# Fitting a Helical Binder to the Loops of an M23 Peptidase Domain

A surface made mostly of loops poses a chemical problem: exposed backbone and polar side chains lie beside aromatic rings, and a binder must cover the rings without stranding polar groups away from water. Here that surface belonged to a peptidase M23 domain-containing protein from Pseudomonas. All structures and binding effects were computational predictions, with no experimental measurements behind them.

Target sequence: MLNRAPGMRFPIERPPAYLNSQVWGVGGSHGAKGSWRDGANYTYPWRDTFCESRSRATPICPAGKGHQGVDIRPVDWARGKYWVVAAEDGVISDIGTYTVTLQAKGTRYRYLHMQMSKLAVKVGQAVNRGDHLGLVSNDFGDTSTTVHLHFEMLQNLSGKGWVHVPPYQSLVVAYEKGN

Starting binder, an N-terminal loop followed by two helices: QRRRGGKKLSKEEREEILDHLMHEFKVALANYIKVVASSGGGASAKEIADALEPVVFFLEQIIKLLANQ

In silico complex, binder last:
């Protein structure tokens, strides 16, 4: 398993947090009883959800399309409670309707679904690894998704240009090392 | 404050939102079907209701997105 960003900071400030893209919670609906409230969904090990079926182009995925990142769920479903932090030193290069983009030296990070009305940063701002960016929410333009951070990594790969790359191994290593 | 007012969604943003919501709806529906089908008398009303909750939630978001086009 390739770690695409060795040394990156896990992007949720305080544990516990959980990696999966399944509905409503850690592990989604694959818990034993199909309930997103099942406590078993909040246990290790996690699942890599990069390349899960989606229609968006993701060239590195076997089908040429798929989920462009991983979904990180906080310990509970409270909007605007849990800080998202910068994975590396860099510059905030863009803020969209539901996205914040951090351009680091070799990696471009996209953060989705934060509380866009209360960001701690603005376009052009230099940030250090671990700086507050915003709060985990469910912002999705004029709609909502579930409460989580959708986290993407892009890198400039030879012969491919800037493409989405799997963040999972970097996230697991960062989380297991702790603060 | 970070924003002065709402931004109009671009075509690309609307497509990304719809793709995500449809995916989540389909996943939630597939899970609901599995819970009901495997219940054979095993799943409780609460378990069935819990499985249905996200189906309804994502359907509501899809309707909201389409109503704003």
């Amino acid at each position: 398993m390739l770690n695409r960003a060795p040394g990156m900071r896990f992007p949720i400030e305080r544990p516990p947090a959980y990696l999966n893209s399944q509905v409503w919670g850690v592990g989604g609906s694959h818990g034993a009883k199909g309930s997103w409230r099942d406590g078993a969904n909040y246990t290790y090990p996690w699942r890599d959800t990069f390349c899960e079926s989606r229609s968006r182009a993701t060239p590195i995925c076997p089908a040429g399309k798929g989920h462009q990142g991983v979904d990180i769920r906080p310990v509970d479903w409270a909007r605007g409670k849990y800080w998202v932090v910068a994975a590396e030193d860099g510059v905030i290069s863009d803020i969209g309707t539901y996205t914040v983009t951090l351009q680091a030296k070799g990696t471009r990070y996209r953060y989705l679904h934060m509380q866009m009305s209360k960001l701690a940063v603005k376009v052009g701002q230099a940030v250090n690894r671990g700086d507050h960016l915003g709060l985990v929410s469910n912002d999705f333009g004029d709609t909502s998704t579930t409460v989580h951070l959708h986290f993407e990594m892009l890198q400039n790969l030879s012969g491919k240009g800037w493409v989405h790359v799997p963040p999972y191994q970097s996230l697991v290593v960062a989380y297991e090392k702790g603060n | 404050q970070r924003r002065r007012g709402g931004k109009k969604l671009s075509k690309e943003e609307r497509e990304e939102i719809l793709d995500h919501l449809m995916h989540e709806f389909k996943v939630a529906l597939a899970n609901y079907i599995k819970v009901v089908a495997s219940s054979g008398g095993g799943a409780s009303a609460k378990e069935i209701a819990d499985a249905l909750e996200p189906v309804v939630f994502f359907l509501e978001q899809i309707i909201k997105l389409l109503a704003n086009q």

Each mutant was built from the incumbent, the best design so far, and compared with it. All mutations were in the binder.

## The helical face

The first mutant combined G5N, at a loop position without steady contact, with E13L in helix 1, where glutamate had hydrogen-bonded to target T97 and Y98. The calculation favored it, and it became the incumbent. L13 packed against the same residues, N5 found no steady partner, and the binder shifted, bringing its L21 onto target F140. The gain may have come from this repositioning.

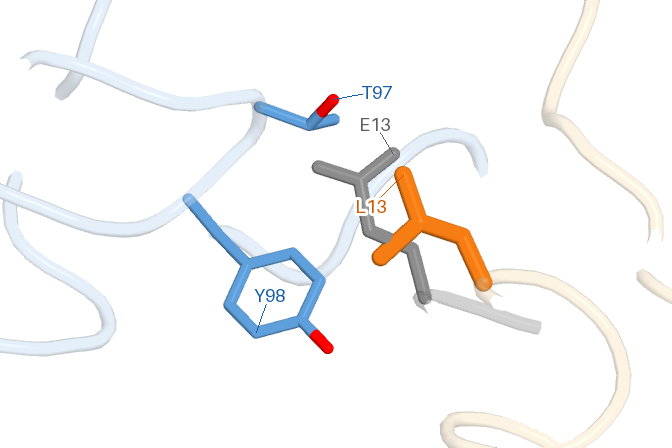
E13L beside target T97 and Y98, with the old side chain gray, the new one orange and target residues blue. These views use one predicted model apiece and draw its polar contacts as dashes; the description keeps to bonds found in a majority of the models.

L21N and Q61M came next. L21 had rested on target F140 and T143, while Q61 in helix 2 had hydrogen-bonded to the backbone of target S144. The pair was strongly disfavored. N21 only grazed the surface, and M61 lost the S144 bond, though it made a backbone bond to target T143. Both exchanges plausibly mismatched their surroundings, one polar beside a ring, the other nonpolar beside backbone.

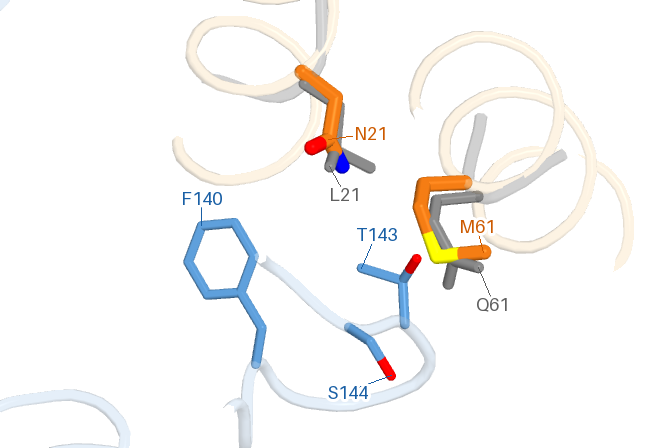
Q61M and L21N with target F140, T143 and S144.

N31F replaced an asparagine lying against target W24, and E53R a glutamate paired with target R37. The calculation went heavily against this mutant. F31 lay on target H30 and G34 instead, while R53 put positive charge near R37, probably turning attraction into repulsion.

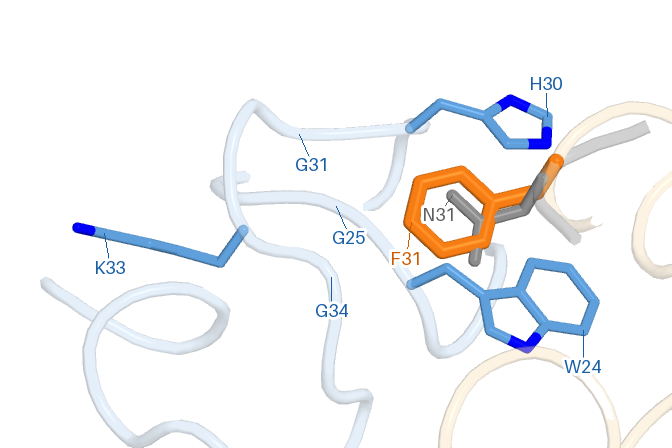
N31F among target W24, G25, H30, G31, K33 and G34.

E24I altered a residue that only brushed target Q22 and W24; its companion, F58H, altered a ring packed against target W24 and T146. This mutant was also sharply disfavored. It had no reliable pose to inspect, although histidine may have been too polar to replace phenylalanine.

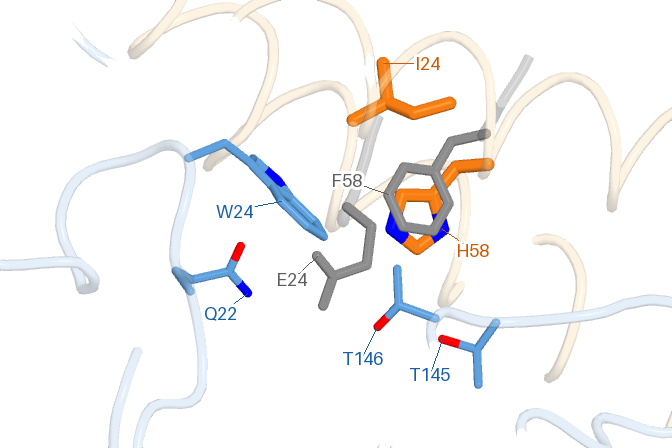
F58H and E24I, laid onto the earlier pose, with target Q22, W24, T145 and T146.

In helix 2, P54V changed a proline set against target W24 and W36, and Q61L changed the glutamine bonded to target S144. The calculation disfavored them by a wide margin. V54 kept both tryptophan contacts, but L61, like methionine, packed without the S144 hydrogen bond, suggesting that position 61 needed a polar tip.

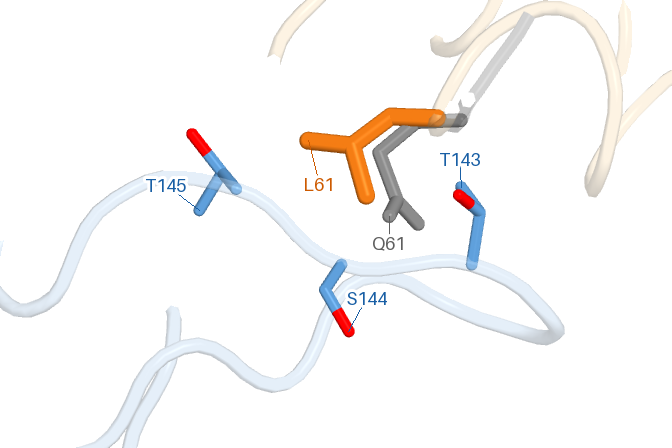
Q61L with target T143, S144 and T145.

## The N-terminal loop and flanking helices

R3S and L18Y changed positions without steady contacts, while L13E restored glutamate where leucine had packed on target T97 and Y98. Favored by the calculation, this triple mutant became the incumbent. E13 hydrogen-bonded to target T97, S3 settled against target T97 and G141, and Y18 had no steady partner. The binder's unchanged R4 now reached target D139, T143 and S144. Docking of the loop was a likely benefit, though no mutation could be credited alone.

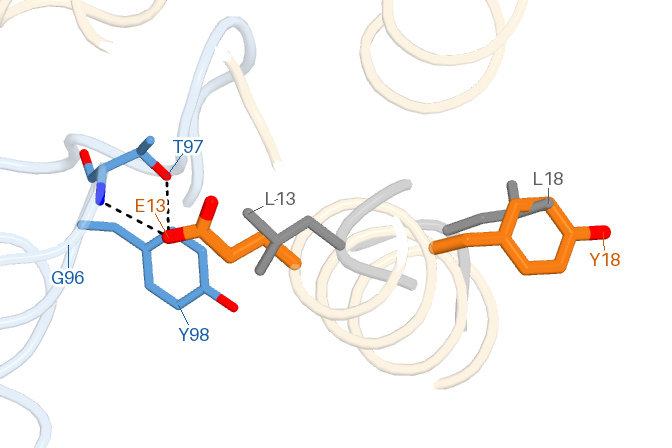
L13E and L18Y with target G96, T97 and Y98.

I17E was paired with D50N. The isoleucine had packed against target Y98 and F140, and the aspartate had hydrogen-bonded to target S35. The result was strongly disfavored. E17 left Y98 and bonded to target T145, N50 lay against target G34, and the pose shifted, costing the binder contacts at S3 and R4. A carboxylate was probably a poor substitute for hydrocarbon beside the aromatic rings.

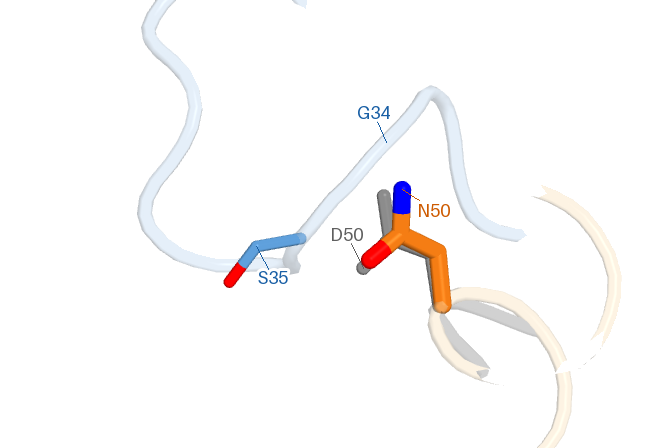
D50N near target G34 and S35, with the old binder laid onto the new pose.

S3H changed the serine on target T97 and G141, and N31Y changed an asparagine now bonded to the backbone of target W24. The calculation disfavored the pair. Neither new ring found steady contact, and binder R4 lost its bonds to target T143 and S144. Both positions may have suited smaller side chains.

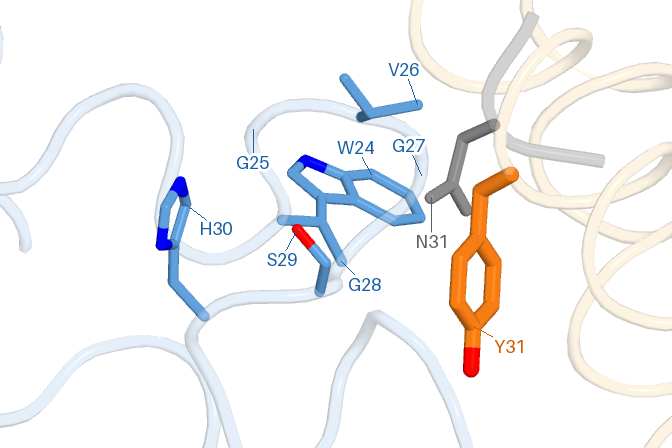
N31Y beside the target loop from W24 through H30.

R4D replaced the arginine that lay on target D139 and bonded to target G141, T143 and S144. With it came E47D and A51H, at positions without steady contacts. This mutant was disfavored too. H51 gained a bond to the backbone of target G34, but D4 made no steady contact and binder S3 came away. Short, acidic aspartate presumably could not reproduce arginine's reach or hydrogen-bond donors.

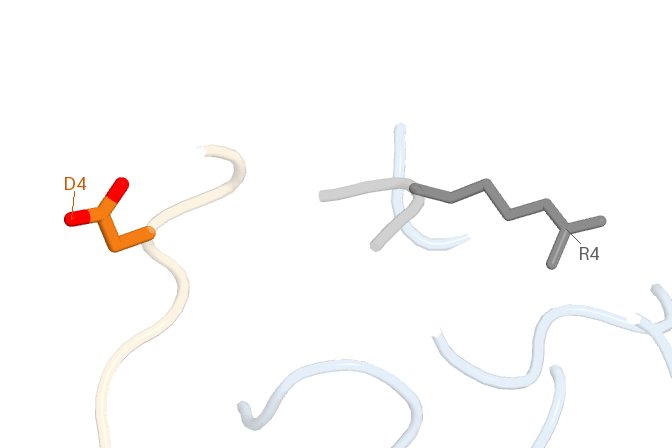
R4D, with the old binder laid onto the new pose and no target residue close enough to draw.

## Helix 1 and the surrounding contacts

D19N removed an aspartate paired with target R56, while H20D replaced a histidine packed on target F140. The calculation favored the combination, making it the incumbent. N19 scarcely touched target S55, but D20 took over the R56 salt bridge while still contacting F140, and binder E24 gained a salt bridge to target R54. Moving the negative charge one residue along apparently matched these arginines better.

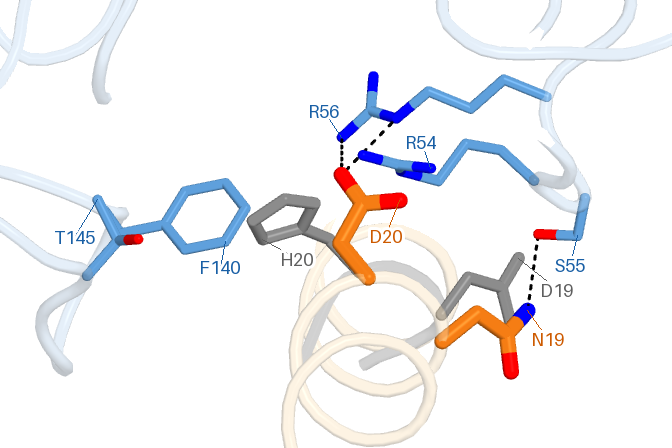
H20D and D19N with target R54, S55, R56, F140 and T145.

R2Q and A30Q changed residues that only skimmed target D142 and V26, respectively. The calculation was essentially indifferent, so the incumbent stayed. Both glutamines remained just as marginal, which probably explained the tolerance.

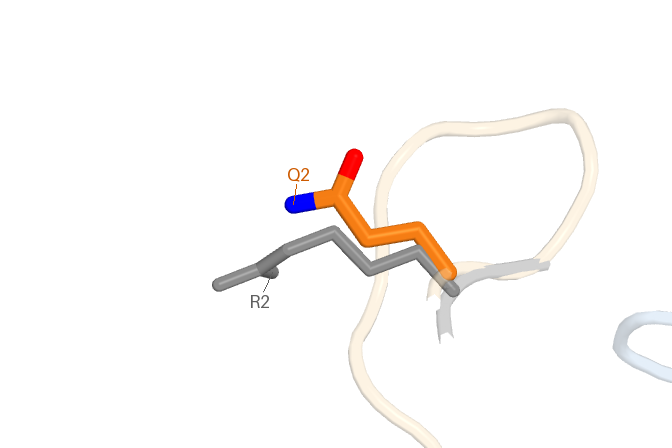
R2Q, with no target residue close enough to draw.

N5T altered an asparagine that had by now bonded to the backbone of target G96 and packed on target M116. K64E reversed the charge of a lysine resting on target T143. Together they were heavily disfavored. No dependable pose emerged, leaving the cause uncertain; a lost loop anchor or repulsion near target D142 could have contributed.

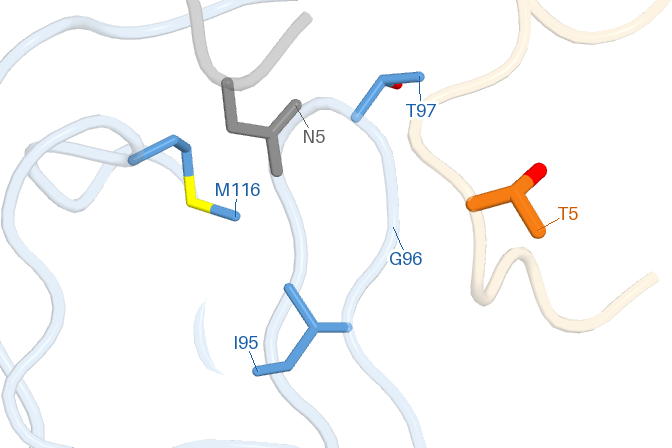
N5T, laid onto the earlier pose, with target I95, G96, T97 and M116.

E24S shortened the glutamate bonded to target Q22, W24 and R54, while D50E lengthened the aspartate against target G34 and S35. The calculation showed no real preference, and the incumbent was retained. S24 still hydrogen-bonded to Q22 and W24, and E50 to S35. The R54 salt bridge thus seemed dispensable while these other polar contacts persisted.

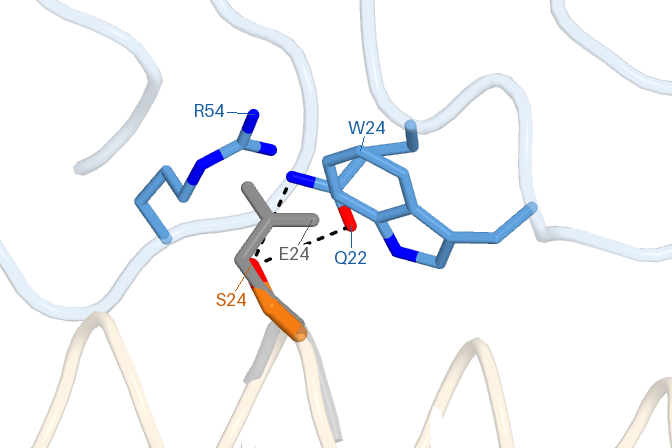
E24S with target Q22, W24 and R54.

## Packing along both helices

V27A trimmed a valine on target W24 and G25, and Q61F replaced the glutamine at target T143 and S144. This mutant was disfavored by a large margin. A27 hardly reached the tryptophan, and binder E24 lost hold of it too. F61 packed on target S144 and T145 without hydrogen bonding. Thinner packing and lost polarity were both plausible causes.

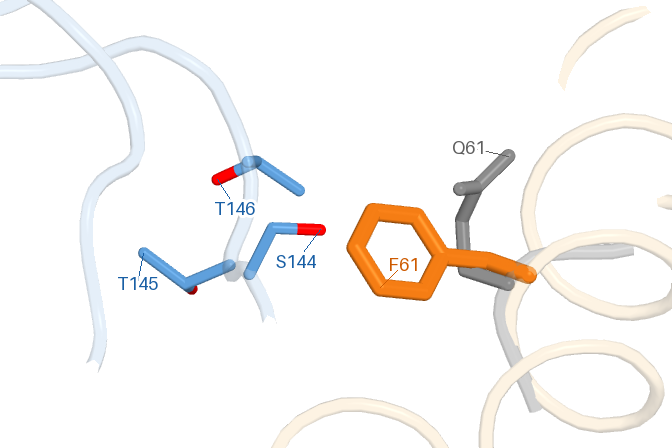
Q61F with target S144, T145 and T146, the old binder laid onto the new pose.

Q61N changed the same glutamine, alongside E16V at a position in faint contact with target R56 and Y98. The calculation rated this mutant about level with the incumbent, which stayed. V16 remained peripheral, while N61 hydrogen-bonded to target T143 and packed on S144. Keeping an amide probably preserved what the hydrophobic replacements had lacked.

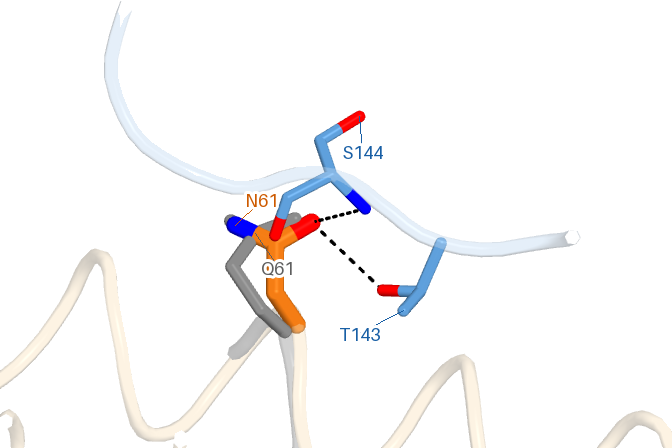
Q61N with target T143 and S144.

R4M replaced the arginine, now salt-bridged to target D139, and I17L replaced the isoleucine on target Y98 and F140. The calculation strongly disfavored them. M4 had no steady contact, L17 exchanged Y98 for target T145, and the pose shifted as binder S3 and N5 lost their holds. Arginine's charged tip and isoleucine's particular branching may both have mattered.

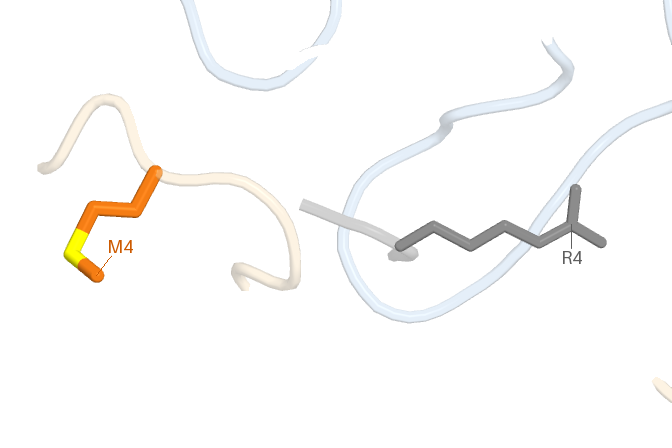
R4M, with the old binder laid onto the new pose and no target residue close enough to draw.

L9A, I17M and D20F changed, respectively, the leucine on target T97 and G141, the isoleucine on target Y98 and F140, and the aspartate paired with target R56. The mutant was severely disfavored. In a shifted pose, A9 touched target F140, M17 left Y98 for target T145, and F20 lay on target R54 with no salt bridge. Lost charge pairing and displaced loop contacts probably outweighed the new packing.

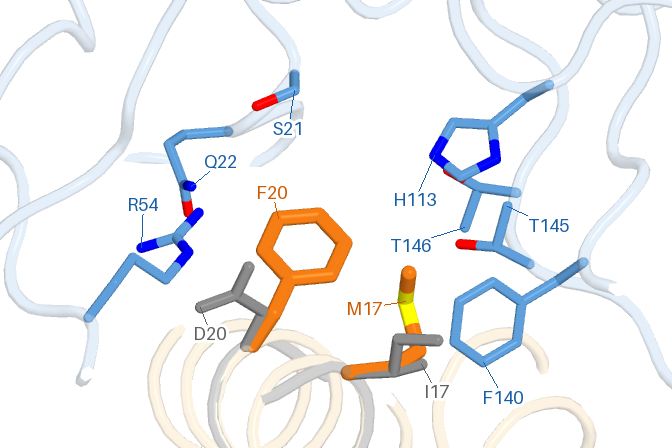
I17M and D20F with target S21, Q22, R54, H113, F140, T145 and T146, the old binder laid onto the new pose.

## What the target asks of a binder

The best design carried R3S, G5N, L18Y, D19N and H20D, with position 13 back at glutamate. The calculation strongly favored it over the start and predicted its interface with confidence.

Final binder: QRSRNGKKLSKEEREEIYNDLMHEFKVALANYIKVVASSGGGASAKEIADALEPVVFFLEQIIKLLANQ

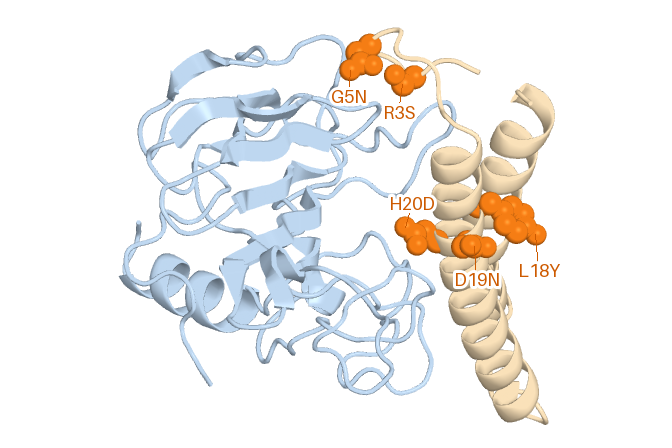
The final complex, with the target pale blue, the binder pale orange and side chains differing from the start as orange spheres.

Because mutations were always combined, preferences at single positions remained inferences. The predictions favored hydrophobic cover for the target's aromatic residues: binder I17 on Y98 and F140, L21 on F140, V27 on W24, and P54, F57 and F58 around W36. They also favored a docked N-terminal loop, with small S3, cationic R4 at target D139, N5 at target G96 and L9 against target T97. Elsewhere they preferred an acid at binder position 20 facing target R56, and an amide at 61 beside target T143 and S144. Binder positions 2, 16 and 30 appeared permissive, and 24 and 50 accepted serine and glutamate, respectively.

The changes to avoid in the binder, on these predictions, were replacing R4 or I17, shrinking its hydrophobic contacts or making them polar, placing rings at 31 or hydrophobic side chains at 61, and bringing positive charge toward target R37.